# Side-chain requirements of a minibinder against an L,D-transpeptidase

The surface that the binder covers on this L,D-transpeptidase from Thermoleophilia centres on two strands near the start of the target chain. They present valine, leucine and threonine side chains, bordered by charged residues and proline-containing loops. The binder is a 68-residue miniprotein.

The target sequence, possibly one domain of the enzyme, is: MRPSRPITGGPTVLPVVGRATTKDGVHWLRVMLPGRPNGRSGWIKQRGTELTTTSWRLVVETARRRVLVYRDGRLVRTFTAIVGKPSTPTPEGRFFVEESVRMRPGSAGAPFALALSARSDVLQTFRGGPGQIALHGLANIGGTLGTAVSHGCVRLANRSIAWLSRRIVPGVPVTIRRKGRAAAARH

The starting binder is: MTKEEKLVNLLLKLAKRNNKPLIVNLHGHSDGFISALKKLTPEEYKKKFNRTDEDMEIVKEAYKVLEE

Predicted starting complex, target first:
């Protein structure tokens, strides 16, 4: 895995989902990996890495066309979103933010994008790229919030993506699912 | 237990207390827990990472371990 991101040059940051120590005393981290197949993980040596935490989690609810923002386990924001249409759906699974990108003003999806570890299940390539899923703005692309009309990306009001871009860093976990958790505390 | 092992265990304790996801910066890029302790005083760390007084009990233990 490359130590820096290809778009921004910022650090590669991965969620840690497990730890192990081998018989020779070497410490290992199980990390989420970007790209296909979606949801894969791998083992890297802990030596030479920098561990930390994040306060943030994101949940995309595709059936409800919204993004839930959690800080320290508490819901702090809900944003209405455009999600993928049924033929090119926003993929469901456990993902993370790969990069936070300030976009050029003329770009489709400006002013900001959070590029995710998720790739389209349907579009192996899209507009010359690898089918990477992102949360991004509406500038120069538009659409009606609350609809399912994209090719998989999650579009937000420009104020909403700007609010996220100031707070959400690489490595932040992103869960994409049809709808919210049922009243699990009752089970 | 090595110094690094002790520090990682204290980070895990902080993460569990606050239900915070654990993340890792790959080699050559750093703003991790141990690097932050080396760069900041406890007071600077508390302010930068918006830690509670309860969190700072664990963070202060981490500073002691770093000085071992």
């Amino acid at each position: 895995m490359r130590p820096s991101r290809p778009i921004t040059g910022g650090p590669t940051v991965l969620p840690v989902v497990g730890r192990a120590t081998t018989k020779d005393g070497v410490h290992w981290l199980r990390v989420m990996l970007p790209g296909r197949p979606n949801g894969r993980s791998g083992w890297i040596k802990q030596r030479g890495t920098e561990l930390t935490t994040t306060s943030w989690r994101l949940v995309v609810e595709t059936a409800r066309r919204r993004v839930l923002v959690y800080r320290d386990g508490r819901l702090v924001r809900t944003f209405t979103a455009i999600v993928g249409k049924p033929s090119t759906p926003t993929p469901e699974g456990r993902f993370f933010v790969e990069e936070s990108v300030r976009m050029r003003p003329g770009s489709a999806g400006a002013p900001f994008a959070l590029a995710l570890s998720a790739r389209s299940d349907v579009l192996q390539t899209f507009r010359g790229g690898p089918g990477q899923i992102a949360l991004h703005g509406l500038a120069n692309i538009g659409g009606t919030l609350g609809t399912a009309v994209s090719h998989g990306c999650v579009r937000l009001a420009n104020r909403s993506i700007a609010w996220l871009s100031r707070r959400i860093v690489p490595g932040v976990p992103v869960t994409i699912r049809r709808k919210g958790r049922a009243a699990a505390a009752r089970h | 237990m090595t110094k690094e092992e002790k520090l990682v265990n204290l980070l895990l304790k902080l993460a569990k207390r606050n239900n915070k996801p654990l993340i890792v910066n790959l080699h050559g890029h750093s703003d991790g827990f141990i690097s932050a302790l080396k760069k900041l005083t406890p007071e600077e760390y508390k302010k930068k990472f918006n830690r509670t007084d309860e969190d700072m009990e664990i963070v202060k233990e981490a500073y002691k371990v770093l000085e071992e």

All structures here are predicted, and every judgement of binding is computed from them rather than measured. Each candidate is made from, and compared with, the best design so far, called the parent. Replacements always refer to the binder.

## The first helix and its surroundings

Binding is first examined for p.Leu12Gln/p.Ala15Leu, and the predicted result is approximate parity with the parent. Gln12 lies against target Arg19, as leucine does, and adds a hydrogen bond to it, while Leu15 rests on target Thr53, which alanine hardly reaches. Hydrogen bonds to target His27 and Thr54 disappear, perhaps offsetting these additions. The starting design remains the parent.

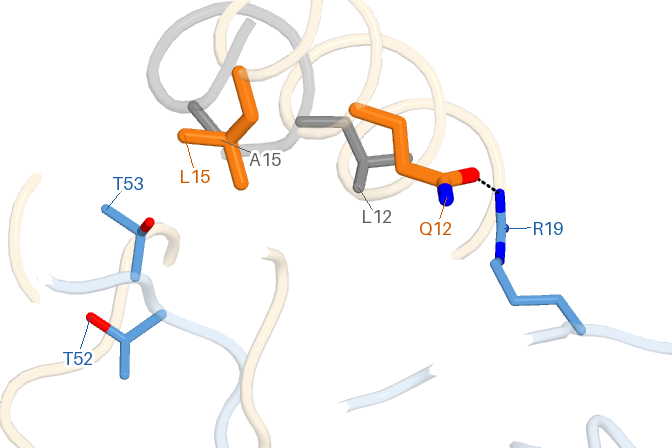
The p.Leu12Gln/p.Ala15Leu sites near target Arg19, Thr52 and Thr53, with old side chains in gray, new ones in orange and target residues in blue. In every panel, a dashed line is a polar contact in that particular model; the text follows the consensus of the predictions, so the two can differ.

With p.Glu5Gln/p.Leu12Asp/p.Gly32Tyr applied, binding is expected to be greatly reduced. Gln5 adds a hydrogen bond to target Gln46, Asp12 forms a salt bridge with target Arg19, and Tyr32 covers target Glu50, Leu51 and Thr52, which glycine only grazes. These contacts do not explain the loss, although the binder's loop may need the backbone freedom of glycine.

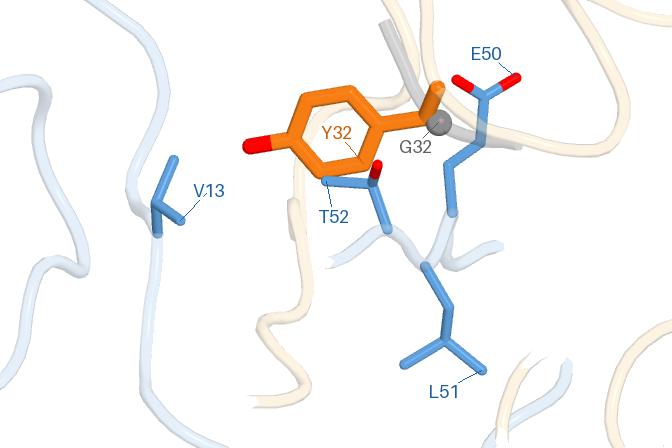
The p.Gly32Tyr site beside target Glu50, Leu51 and Thr52.

## The strand and its flanking contacts

For p.Glu5Arg/p.Val24Gln/p.Leu26Tyr, the computed verdict is a large loss. In the parent, Val24 sits on the binder's strand among target Leu14, Val16, Leu29, Thr49 and Leu51. The candidate docks differently, with Gln24 against target Thr53 and Thr54, Arg5 near target Arg166, and Tyr26 beside target Trp56 and Arg57. The cost of burying an amide in a largely nonpolar pocket may drive this shift, but the three replacements cannot be separated.

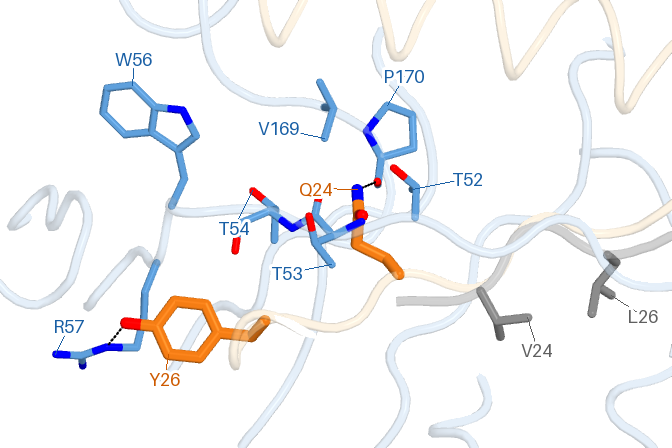
The p.Val24Gln/p.Leu26Tyr replacements with target Thr53, Thr54, Trp56 and Arg57.

With p.Pro21Tyr/p.Ile23Asn/p.Leu26Ile in place, the binder is predicted to underperform the parent. Tyr21 keeps proline's partners, and Ile26 exchanges target Met1 and Leu14 for Pro3. Asn23 gains a hydrogen bond to the backbone of target Gly171 but gives up isoleucine's contact with target Thr53 and Thr54. The polar bond may be poor compensation for that nonpolar coverage.

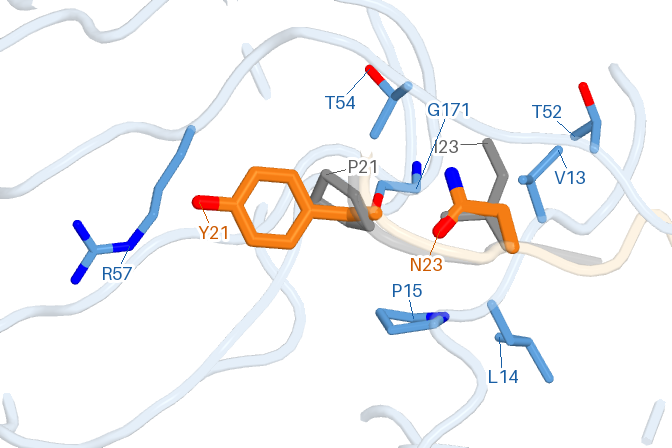
The p.Pro21Tyr/p.Ile23Asn sites among target Val13, Thr52, Thr54, Arg57 and Gly171.

When p.Leu11Gln/p.Asn25Arg is examined, the result is a large loss in predicted binding. The parent's Leu11 rests on target Leu51, while its Asn25 touches target Val13 and pairs with the backbone of target Glu50. The candidate cannot be placed reliably, so its contacts are unknown. Both lost hydrophobic contact and crowding by arginine are plausible causes.

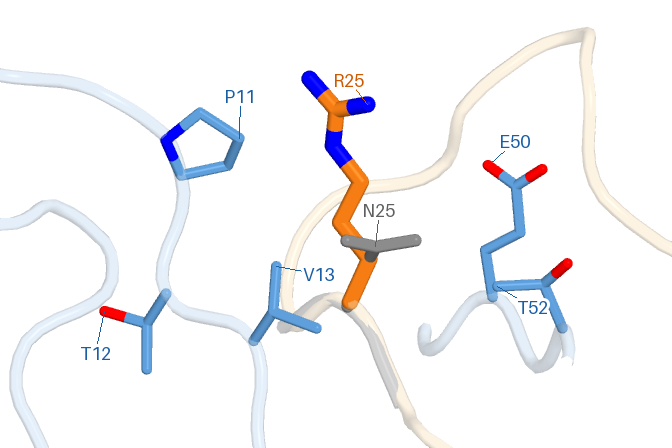
The p.Asn25Arg site near target Val13, Glu50 and Thr52.

Applying p.Asp31Arg/p.Ser35Tyr is expected to reduce binding. The hydrogen bond from Ser35 to target Glu50 disappears, and tyrosine finds no lasting partner. Asp31 only brushes target Thr52, whereas the backbones of Arg31 and neighbouring Ser30 bond to target Glu50. These new bonds apparently fail to make up for the other changes.

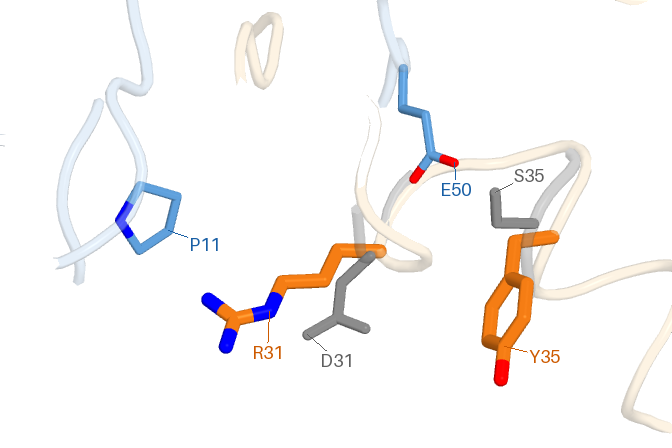
The p.Asp31Arg/p.Ser35Tyr sites with target Pro11 and Glu50.

The predicted verdict on p.Leu11Ala/p.His29Leu is a large loss. In the parent, Leu11 meets target Leu51 and His29 meets target Pro11, but no dependable arrangement emerges for the candidate. Alanine may be too short to stand in for leucine, although removal of the histidine ring could also be responsible.

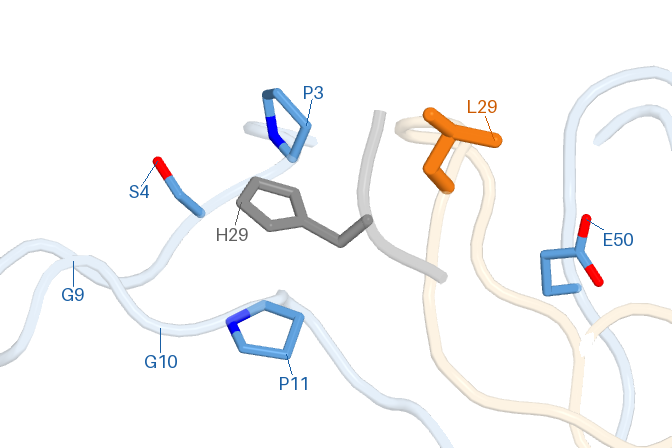
The p.His29Leu replacement, overlaid on the parent's pose, near target Pro3, Pro11 and Glu50.

Carrying p.Glu4Leu/p.Val24Ile, the binder falls far below the parent in predicted binding. Its position on the target becomes uncertain. The parent's Glu4 scarcely reaches target Gln46, whereas its Val24 is enclosed by target side chains. This suggests, without proving, that the pocket has no room for even one additional carbon.

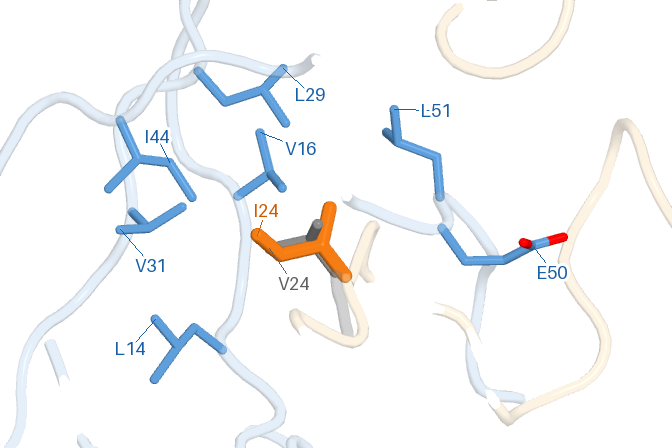
The p.Val24Ile site among target Leu14, Val16, Leu29 and Leu51.

## The strand ends and adjoining loops

Examination of p.Asn19Asp/p.Ser30Lys gives a predicted gain over the parent. Like the residues they replace, Asp19 and Lys30 make only marginal contact, with target Arg57 and Glu50 respectively. Each now faces an opposite charge, so longer-range attraction is a reasonable explanation. Binder Asn25 also gains a hydrogen bond to the backbone of target Glu50. This candidate becomes the parent.

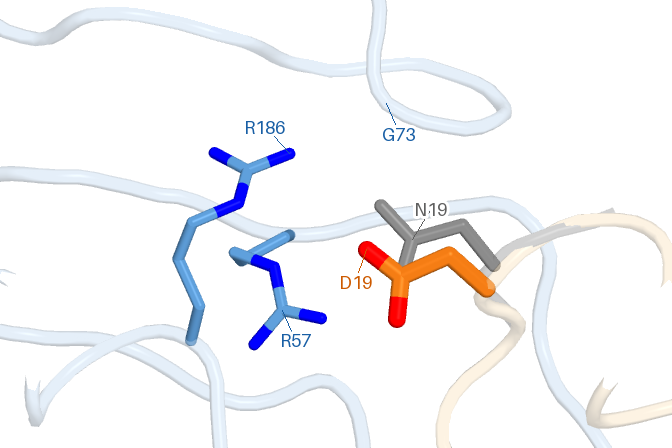
The p.Asn19Asp site near target Arg57 and Gly73.

With p.Val8Ile/p.Asn25Ser applied, binding is expected to be enhanced. Ile8 retains valine's contact with target Leu51 and may fill that space better. Ser25 keeps the backbone pairing with target Glu50 but loses asparagine's additional hydrogen bond, and binder Asp31 approaches the like charge of that glutamate. The contacts therefore offer no clear account of the gain. Both replacements are carried forward.

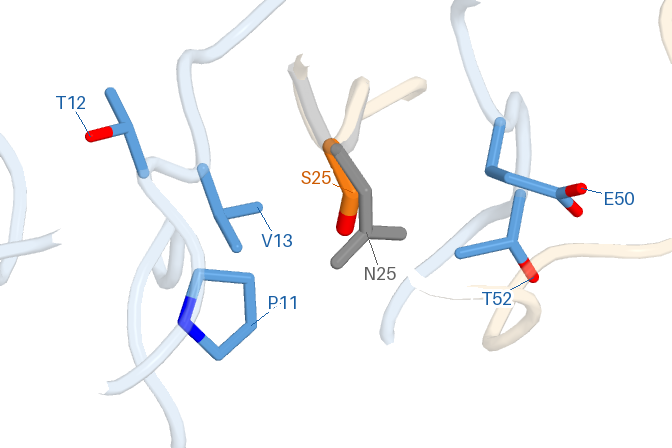
The p.Asn25Ser site beside target Thr12, Val13 and Glu50.

For p.Asp31Lys/p.Phe33His, the computed verdict is a large loss. Lysine might be expected to relieve the repulsion between Asp31 and target Glu50, yet the complex is no longer modelled with confidence. The parent's Phe33 pairs with target Leu51 through its backbone, and a smaller, more polar ring may support that part of the second helix less well.

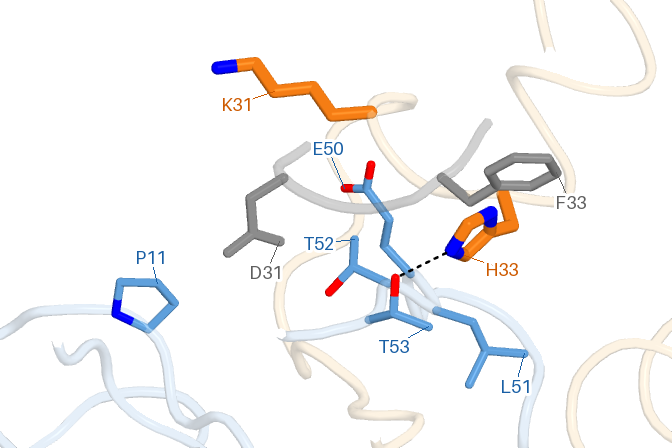
The p.Asp31Lys/p.Phe33His sites along target Glu50, Leu51 and Thr52.

With p.Pro21Met/p.Leu22Asn in place, the binder is predicted to underperform the parent by a wide margin. Pro21 ordinarily nestles against target Thr54, Arg57 and Pro173, while Leu22 spans target Val16 and Leu51. The candidate has no reliable bound arrangement, possibly because it removes both a backbone constraint and a hydrophobic anchor at the strand's entrance.

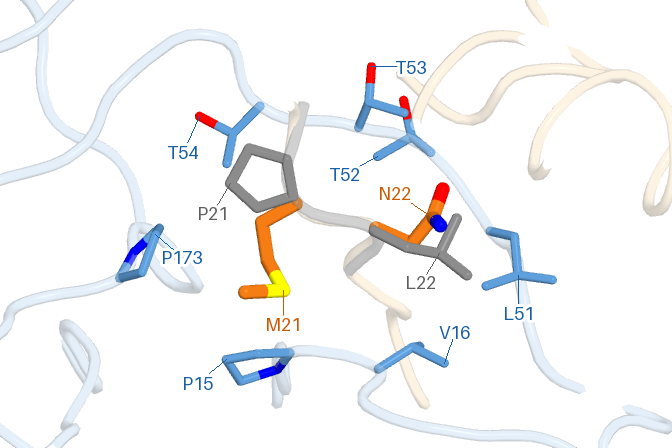
The p.Pro21Met/p.Leu22Asn sites with target Val16, Leu51, Thr54 and Pro173.

Binding is next examined for p.Leu22Ile/p.Ser25Val, and the prediction is a large loss. Both positions keep their backbone pairing, and Val25 adds contact with target Val13, but Ile22 no longer reaches target Leu51. A salt bridge that the current parent makes between its Asp19 and target Arg57 also disappears. Side-chain shape thus seems to matter beyond hydrophobicity alone.

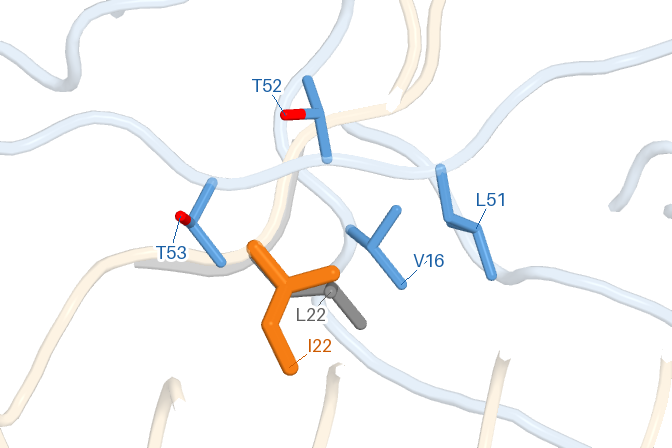
The p.Leu22Ile site near target Val16 and Leu51.

Introducing p.Leu11Glu/p.Leu26Tyr is expected to weaken binding sharply. The parent's Leu11 covers target Leu51 and Thr52, and its Leu26 fits against target Met1, Pro3 and Thr12. The candidate's placement is too uncertain to describe. A charge on the first patch or a bulky ring on the second could each be disruptive.

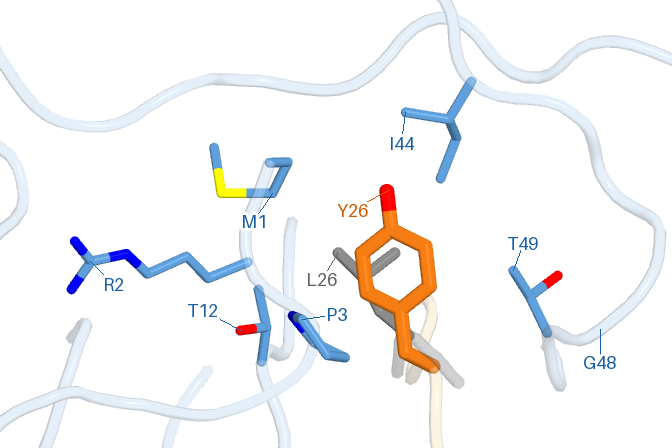
The p.Leu26Tyr site beside target Met1, Pro3 and Thr12.

The computed verdict on p.Lys20Asp/p.Leu26Ile/p.His27Gly is a gain. Asp20 adds contact with target Thr54 but loses lysine's hydrogen bond to target Ser55, and it places a like charge near target Asp72, previously a salt-bridge partner. Ile26 keeps leucine's contacts. Gly27 largely withdraws from target Pro3 and loses the backbone bond to target Gly48. These contacts do not explain the improvement, though glycine may relax the turn after the strand. All three replacements pass into the new parent.

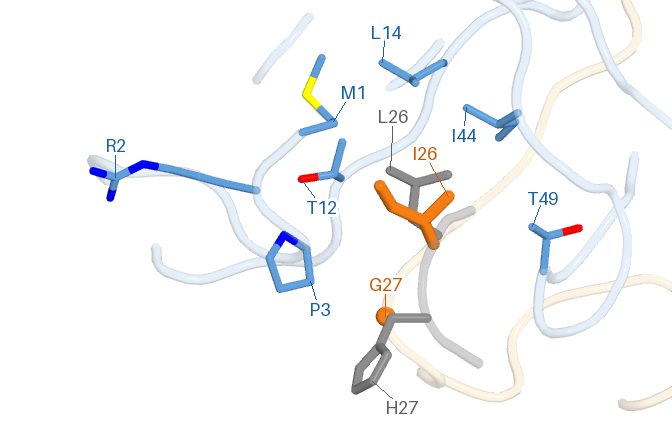
The p.Leu26Ile/p.His27Gly sites near target Met1, Pro3 and Thr12.

With p.Ala15Tyr/p.His29Trp/p.Lys30Asn in place, modelled binding falls far short of the parent's. Tyr15, like alanine, only skims target Thr53. Trp29 leaves histidine's position on target Pro11 for Val13, Glu50 and Thr52, and Asn30 has no persistent partner. Although contacts form elsewhere, binder Gly32 loses its bond to target Glu50 and binder Glu5 no longer lies against target His27. The large indole may distort the loop, and losing the positive charge may add to the cost.

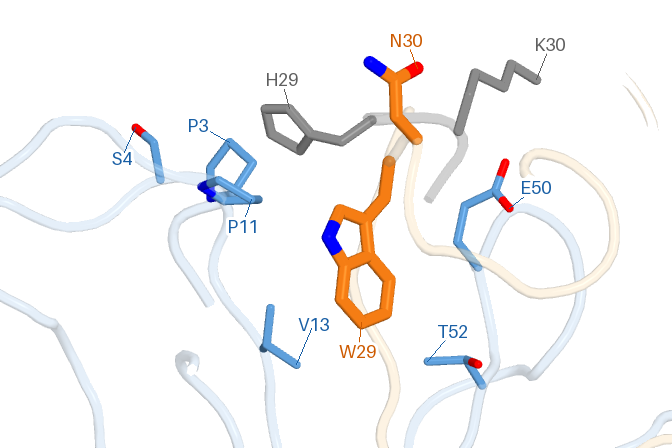
The p.His29Trp/p.Lys30Asn sites with target Pro11, Val13, Glu50 and Thr52.

Examining p.Pro21Tyr/p.Lys30Glu yields a predicted loss relative to the parent. Tyr21 gains a hydrogen bond to target Arg57 and keeps the backbone bond to target Thr54, but lacks proline's close fit against that threonine. Glu30 makes no sustained contact and may be repelled by target Glu50. The same contacts of binder Glu5 and Gly32 are lost again.

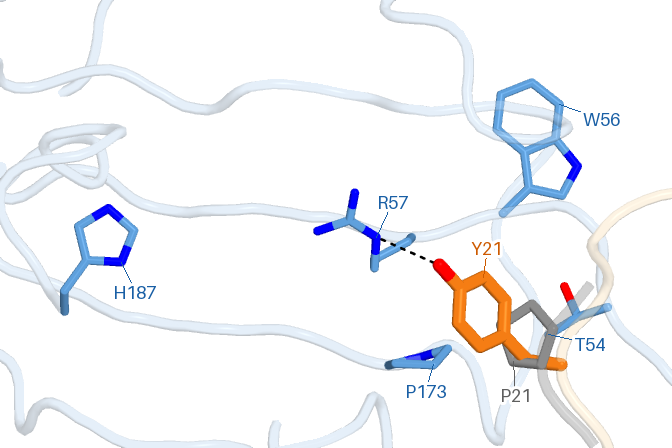
The p.Pro21Tyr site near target Thr54, Arg57 and Pro173.

## The interface as a whole

The best design is p.Val8Ile/p.Asn19Asp/p.Lys20Asp/p.Asn25Ser/p.Leu26Ile/p.His27Gly/p.Ser30Lys. It is predicted to bind far better than the starting design, and its interface is modelled with confidence.

Its sequence is: MTKEEKLINLLLKLAKRNDDPLIVSIGGHKDGFISALKKLTPEEYKKKFNRTDEDMEIVKEAYKVLEE

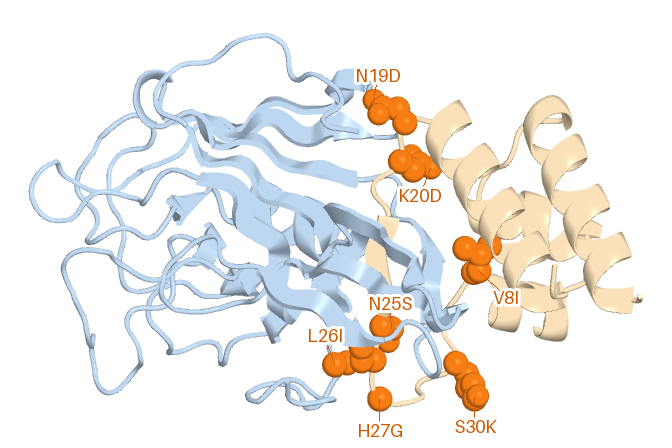
The whole complex, with the target in pale blue, the binder in pale orange and side chains that differ from the start as orange spheres.

The predictions favor a binder whose residues 21 to 26 make backbone hydrogen bonds on both sides, to target Thr12, Leu14 and Val16 along one edge and Glu50, Thr52 and Thr54 along the other. Side-chain preferences are inferences, since every candidate combines replacements. The favored core keeps Pro21, a leucine at 22 that reaches target Leu51, a nonpolar Ile23 and a compact Val24. Aliphatic residues at binder positions 8 and 11 also cover target Leu51, and leucine or isoleucine suits position 26.

Around this core, the predictions favor a binder with an acidic residue at 19 near target Arg57, a basic one at 30 near target Glu50, and small residues at 25 and 27, while retaining His29, Gly32, Phe33 and Ser35. A salt bridge from position 20 appears dispensable. They disfavor polar replacements at binder positions 11 and 22 to 24, enlargement of Val24, and larger aromatic rings at 21, 26, 29, 32 and 35, even where those rings add contacts.